Mutating a nanobody against a DUF2007 domain-containing protein

The target was a DUF2007 domain-containing protein from Alphaproteobacteria: MIAIIKTNNPVTMSFARSVLQDSDIGFFMADVNASILEGSVGAILIRLMIIDEDEADARKALIAAGLEKELEPPSK

The starting nanobody, numbered sequentially along its chain, was: QVQLQESGGGLVQAGGSLRLSCAASGSTSGLRRMGWYRQAPGKQRELVAHSGVSVPPRYADSVKGRFTISRDNAKNTVYLQMNSLKPEDTAVYYCNARVMIGEGYFEDYWGQGTQVTVSS

In silico complex, binder last:
């Protein structure tokens, strides 16, 4: 599992999730509860997680959807 | 559960052609993406091509222009036409099917693999 996007922006997260779903890419959100407890004061971002094998497909789909600036650095 | 049956592998001379087939059976109601991966000995498994129901085909750069993926959705079958084969294409080719089971949740199924050997 890798984090493809880390954000506390709910609009960005919702859009990224829809892009991955439409591309038949599985995803999982991590750190949701920790982000809530920190009160959004820039402490902990929610991680959008995918399996390692999907990284290339996910990056292509998210870039094509205009989310390139939101992407985490490539894991390799 | 989804079962995948590959066929069409074998030995071919460089410059030749092969056509792989893979039929999915079983619980296929959520079937979305189908595709082909390959693995040469001592190397990581790599994408060759995949195609979704509403997602256009994607190809590895190394096979673009030589390989064509196609689907017969009525038969839940995917094909890989491999032209202008090179020794570097020698690998076990695996069929993959991805089934949607929920929002963000997909299950991947894999065939047993079929050997493709390209002699120089």
């Amino acid at each position: 599992m890798i984090a493809i996007i880390k954000t506390n922006n709910p609009v960005t997260m919702s859009f990224a999730r829809s892009v991955l779903q439409d591309s038949d890419i599985g995803f999982f959100m991590a750190d949701v509860n920790a982000s809530i407890l920190e009160g959004s004061v820039g402490a902990i971002l929610i991680r959008l997680m995918i399996i390692d094998e999907d990284e290339a497909d996910a990056r292509k789909a998210l870039i094509a959807a205009g989310l390139e600036k939101e992407l985490e650095p490539p894991s390799k | 559960q989804v079962q995948l049956q590959e066929s069409g592998g074998g030995l071919v001379q460089a410059g030749g052609s092969l056509r792989l087939s893979c039929a999915a059976s079983g619980s296929t109601s959520g079937l979305r993406r189908m595709g082909w991966y390959r693995q040469a000995p001592g190397k990581q498994r790599e994408l060759v091509a995949h195609s979704g129901v509403s997602v256009p085909p994607r190809y590895a750069d190394s096979v673009k222009g030589r390989f064509t993926i196609s689907r017969d959705n009525a038969k839940n079958t995917v094909y890989l036409q491999m032209n202008s084969l090179k020794p570097e294409d020698t690998a076990v080719y695996y069929c993959n099917a991805r089934v949607m089971i929920g929002e963000g949740y997909f299950e991947d199924y894999w065939g047993q693999g079929t050997q493709v050997t390209v002699s120089s």

Nothing was measured in a lab, so every structure and every effect here was a computed prediction.

We begin with three binder mutations, R32->H in CDR1 and E103->W and F106->K in CDR3. R32 had formed a salt bridge with target D24, E103 another with target R17, and F106 had rested against target Q21, D24, I25 and G26. The predicted effect was strongly negative, and the binder could no longer be placed reliably. Giving up two charge pairs and an aromatic contact was probably too much. The starting design remained the incumbent, our best so far.

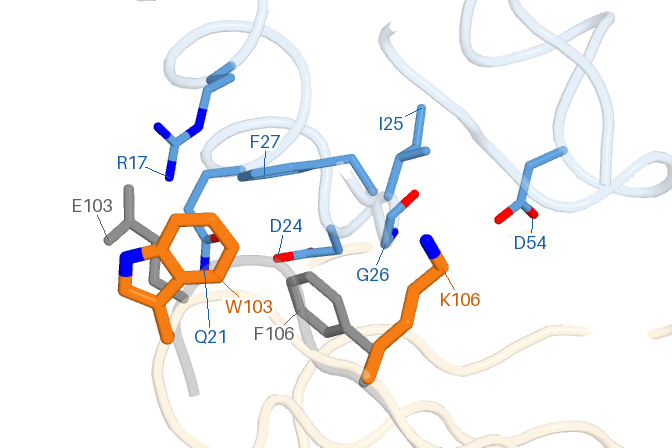
E103->W and F106->K near target R17, Q21 and D24, with old side chains gray, new ones orange and target residues blue. Only one of the repeated predictions is pictured each time, with dashes for its possible hydrogen bonds; some don't hold up in repeat predictions, and the text doesn't count them.

The next step combined R33->S, G102->Q and G104->E. Binder R33 had paired with target D57, G102 had grazed target Q21, and the backbone of G104 had hydrogen-bonded to target Q21 and F27. This had a large negative predicted effect. No dependable complex emerged, and either the missing charge or new side chains in a glycine-rich loop could have been responsible.

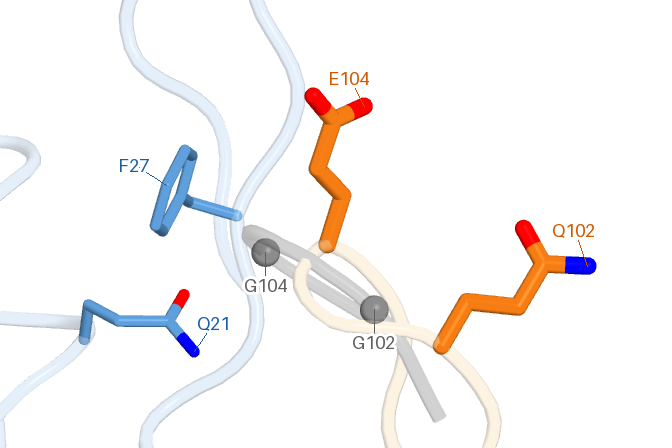
G104->E and G102->Q laid onto the earlier pose, beside target Q21 and F27.

Then came R98->N alone. This CDR3 arginine had made a hydrogen bond to the backbone of target D24 and a salt bridge with target D54. The predicted effect was sharply negative, leaving the binder's position uncertain. Asparagine can donate hydrogen bonds, but it is short and neutral, so it presumably could not serve both partners.

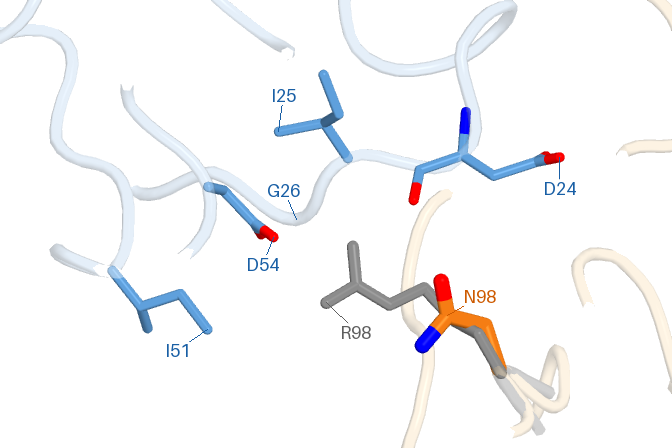
R98->N laid onto the earlier pose, near target D24 and D54.

R33->Y and F106->H were tried together, replacing the binder's salt bridge partner for target D57 and the ring lying over target Q21 and D24 through G26. In the prediction, the effect was heavily negative. There was no trustworthy structure to inspect. Tyrosine lacks arginine's charge, and histidine is smaller and more polar than phenylalanine, so either might have hurt.

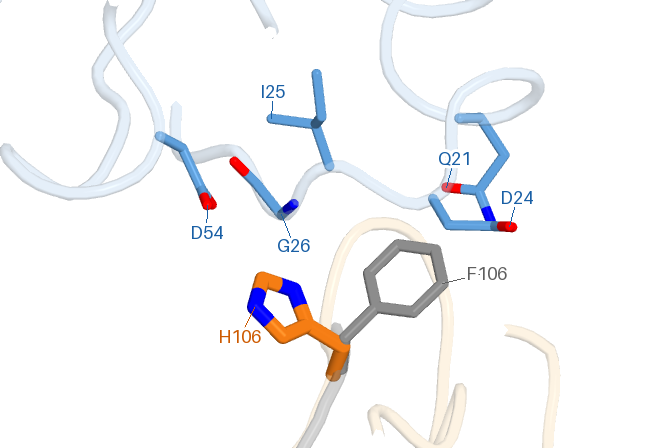
F106->H laid onto the earlier pose, by target Q21, D24, I25 and G26.

The following step paired H50->F in CDR2 with I101->L in CDR3. H50 had hydrogen-bonded to target D57, while I101 had no consistent target contact. The predicted effect was positive, and both mutations entered the incumbent. F50 now leaned against D57, and L101 still had no regular partner. Elsewhere, binder R33 gained a hydrogen bond to the backbone of target S23, framework R45 paired with target E53, and framework L47 met target D57. Some packing was lost, between binder R58 and target D57 and between binder F106 and target Q21. The phenyl ring may have seated the framework better, although neither mutation was tested alone.

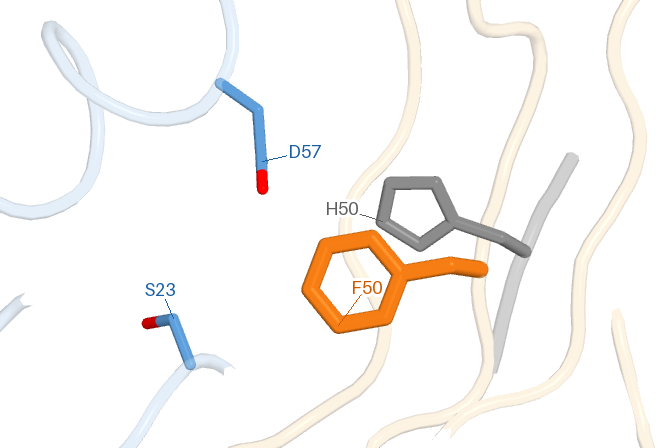
H50->F with target S23 and D57.

Next was V55->T, at a CDR2 valine that had nestled against target D22 and S23. Here the predicted effect was negative. Threonine only brushed D22, and binder R33 and R58 both lost hydrogen bonds to S23. Some packing returned elsewhere, but binder K64 also approached the like-charged target K60. Since threonine has nearly valine's shape, the result suggested that a nonpolar surface mattered here.

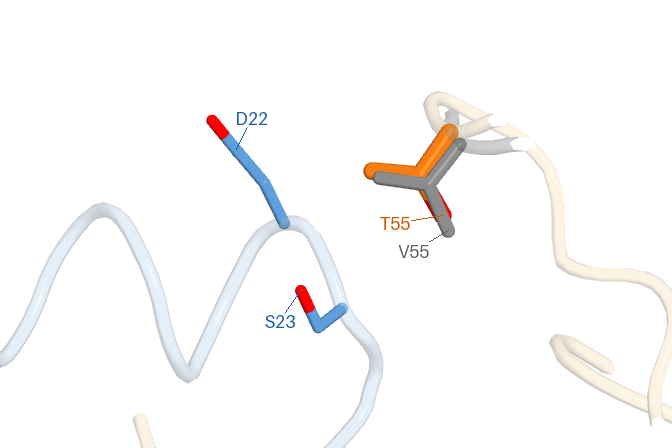
V55->T beside target D22 and S23.

Now consider R58->D with F106->Y. In the incumbent, binder R58 had hydrogen-bonded to target S23, paired with D57 and touched A61, while binder F106 had sat on target G26. A strongly negative effect was predicted, with no convincing placement of the binder. An aspartate facing target D57 would turn attraction into repulsion, a plausible cause, though this step could not separate the two mutations.

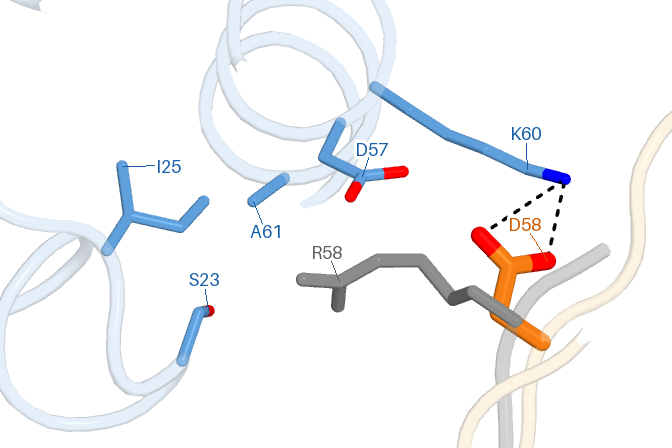
R58->D among target S23, D57, K60 and A61.

Another step brought together S54->D, Y105->I and F106->Y. Binder S54 had touched target D22, Y105 had lacked a lasting contact, and F106 had rested on target G26. The predicted effect came out positive, so all three were carried forward. Y106 hydrogen-bonded to target Q21 and D24 and lay across D24, I25 and G26. I105 found no steady partner, and the binder's new D54 sat close to target D22, a meeting of like charges that hardly explained a gain. Tyrosine was the likeliest contributor, keeping the ring while adding a hydroxyl, though it was not isolated. Its presence here also pointed to R58->D as the trouble in the previous step.

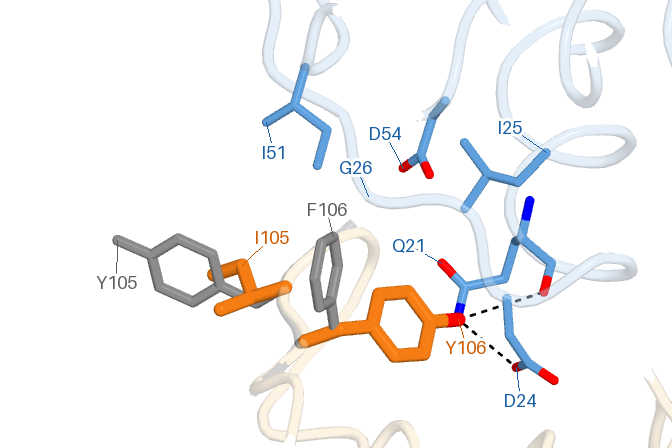
F106->Y and Y105->I, with target Q21, D24, I25 and G26.

From there we turn to V55->H, R58->F and E103->V. Binder V55 had contacted target D22 and S23, R58 had engaged target S23, D57 and A61, and E103 had paired with target R17. Together they had a severely negative predicted effect, and the arrangement of the chains became unclear. Two charged side chains had turned hydrophobic and a small nonpolar one had become a polar ring, and any of these could have contributed.

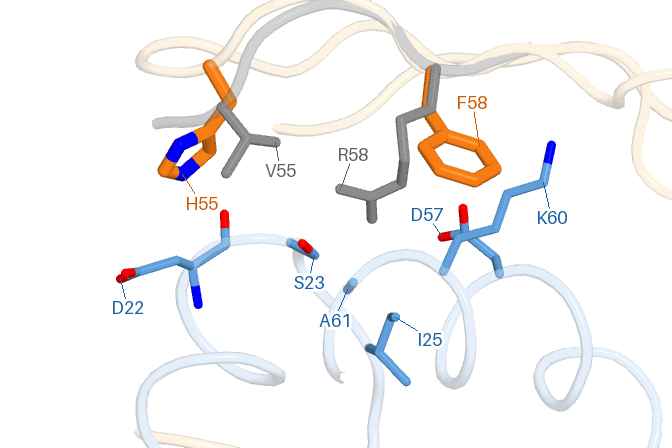
R58->F and V55->H laid onto the earlier pose, near target D22, S23, D57 and A61.

R32->T changed only the CDR1 arginine that had lain against target D24 and formed a salt bridge with it. Its predicted effect was strongly negative. The binder had no well-defined position, probably because threonine offered neither the reach nor the charge to hold that aspartate.

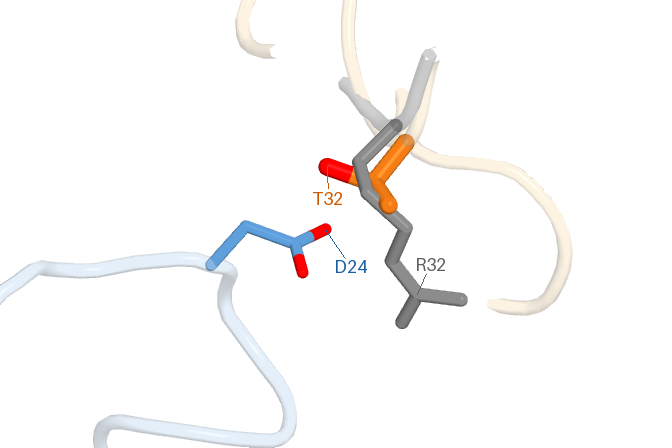
R32->T laid onto the earlier pose, next to target D24.

M100->R changed only a CDR3 methionine that had made glancing contact with target Q21. The effect was predicted to be positive, and R100 joined the incumbent. The arginine lay along Q21, hydrogen-bonded to its backbone and formed a salt bridge with target D24. Binder D54 also settled against target D22. Arginine apparently kept the advantage of a long, flexible side chain while adding a charged tip suited to this acidic loop.

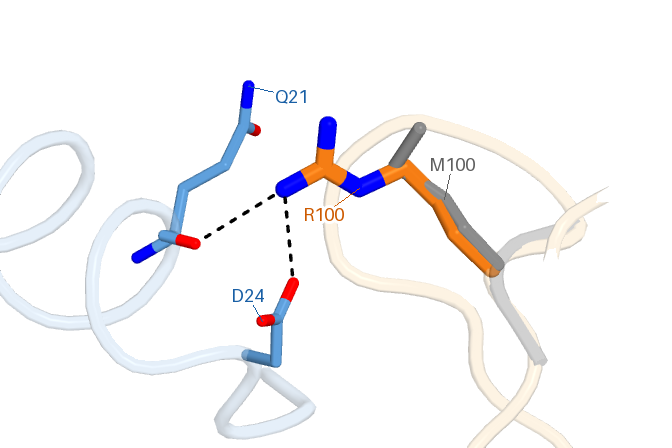
M100->R with target Q21 and D24.

The next step made R100->K and Y106->H. Binder R100 had held target Q21 and D24, and Y106 had hydrogen-bonded to target D24 while covering D24 through G26. The predicted effect was large and negative, and no reliable interface remained. Lysine keeps the charge but lacks arginine's broad hydrogen-bonding group, and histidine cannot reach as far as tyrosine's hydroxyl. Precise geometry may therefore have mattered at one or both positions.

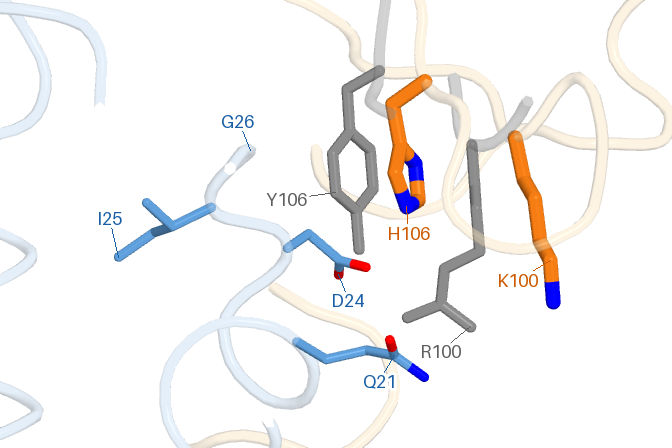
Y106->H and R100->K laid onto the earlier pose, by target Q21, D24, I25 and G26.

Then came the binder mutations F50->L, D54->E and Y106->S. F50 had leaned on target D57, binder D54 on target D22, and Y106 on target D24 through G26, with a hydrogen bond to D24. Their predicted effect was negative. L50 kept its contact and E54 stayed near the like charge of D22, but S106 only skimmed D24 and G26. Binder R33 gained a salt bridge with target D54, while binder R58 left target A61 and binder Y59 lost its backbone hydrogen bond to target K60. Removing the tyrosine ring seemed the most likely cost.

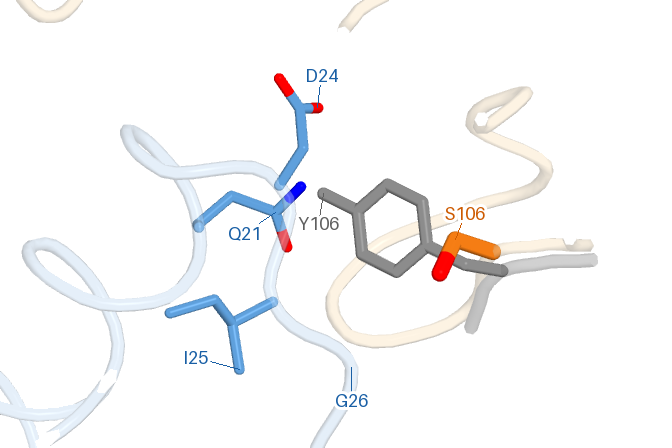
Y106->S beside target Q21, D24, I25 and G26.

D54->Y and R100->N followed, replacing the binder aspartate beside target D22 and the arginine that had spanned target Q21 and D24. The prediction gave a strongly negative effect. The binder shifted, with Y54 against target F15, V19 and A65, and N100 only just reaching target S18 and D22. Binder R32 moved its salt bridge from target D24 to D22, and binder R33 moved its hydrogen bond from the backbone of target S23 to that of D22. The new hydrophobic contacts apparently did not make up for the lost hold on D24.

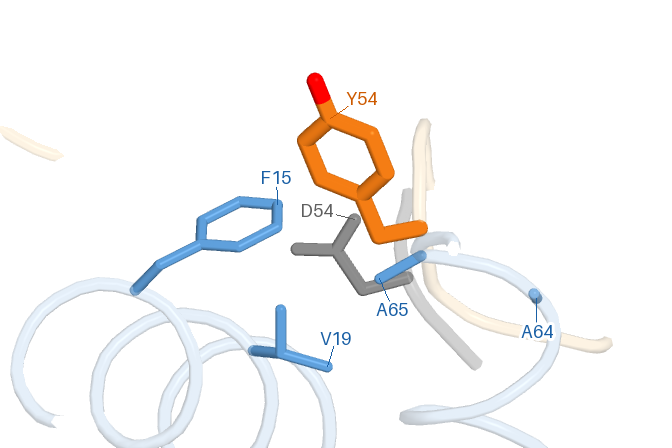
D54->Y with the old binder laid onto the new pose, near target F15, V19, A64 and A65.

With G104->L we return to the CDR3 glycine whose backbone had hydrogen-bonded to the backbone of target F27. The predicted effect was markedly negative, a large drop that left the binding mode unresolved. Glycine permits tight turns and close approach between backbones, and leucine may have obstructed either. That would also fit the earlier variant containing G104->E.

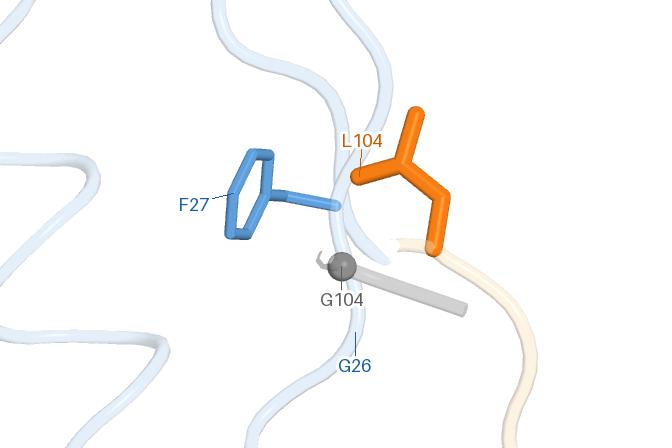
G104->L beside target G26 and F27.

R32->N revisited the binder arginine that had rested on target D24 and paired with its charge. A large negative effect was predicted. Asparagine still touched D24, but the salt bridge was gone, as were the contacts of binder Y37 with target E53 and binder V55 with target S23. Taken with the threonine and histidine variants, this suggested that the position needed a long, positively charged side chain.

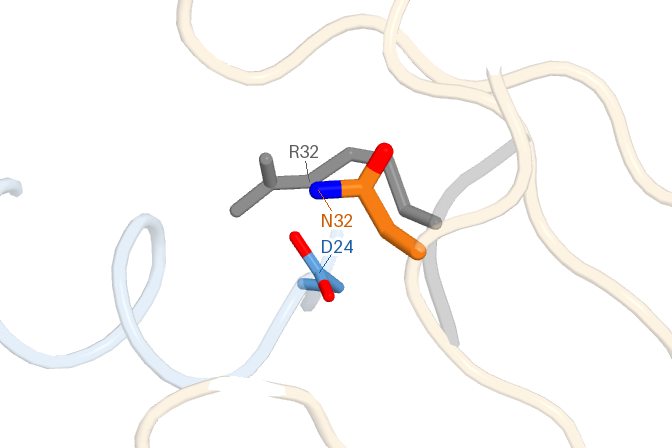
R32->N next to target D24.

R98->S revisited the binder arginine that had lain against target D24, hydrogen-bonded to its backbone and paired with target D54. The predicted effect was strongly negative, and the complex could not be modelled with confidence. Like asparagine before it, serine probably lacked both the length and the charge to link those sites.

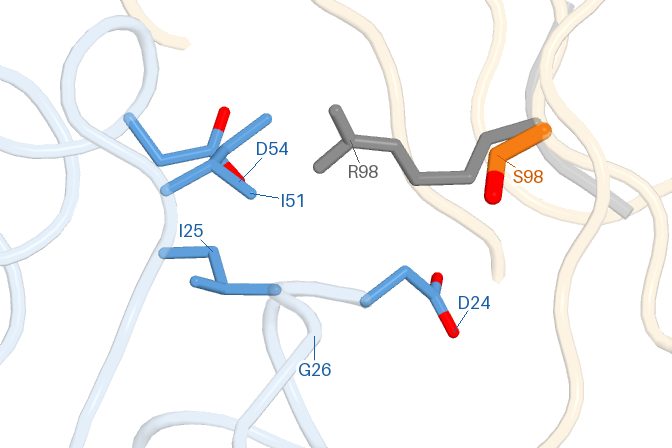
R98->S laid onto the earlier pose, near target D24, I51 and D54.

The best design overall was therefore the incumbent carrying H50->F, S54->D, M100->R, I101->L, Y105->I and F106->Y. Relative to the start, their combined predicted effect was strongly positive, and the interface was modelled with confidence. Its sequence was: QVQLQESGGGLVQAGGSLRLSCAASGSTSGLRRMGWYRQAPGKQRELVAFSGVDVPPRYADSVKGRFTISRDNAKNTVYLQMNSLKPEDTAVYYCNARVRLGEGIYEDYWGQGTQVTVSS

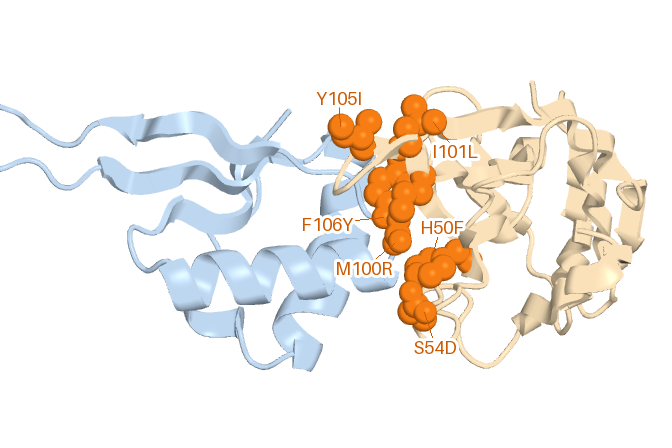
The whole final complex, with the target pale blue, the binder pale orange and side chains that differ from the start as orange spheres.

So what did this target want from a binder? Above all, the predictions favored arginines facing its acidic surface: binder R32 and R100 at target D24, R98 at target D54, and R33 and R58 at target D57. Single mutations supported this for R32, R98 and R100. Binder R33 and R58, like E103 opposite target R17, were changed only in combinations, so their importance was less certain.

Around those charges, the predictions favored a binder with tyrosine at 106 to cover the target's D24 to G26 loop, glycine at 104 to meet the backbone of target F27, and nonpolar valine at 55 against target D22 and S23. Phenylalanine at 50 probably helped too, alongside framework contacts with target E53, D57 and K60. The changes to avoid, as far as these predictions went, were shortening the arginines or removing or reversing their charge, shrinking the ring at 106, making position 55 polar, and putting a bulky side chain at 104.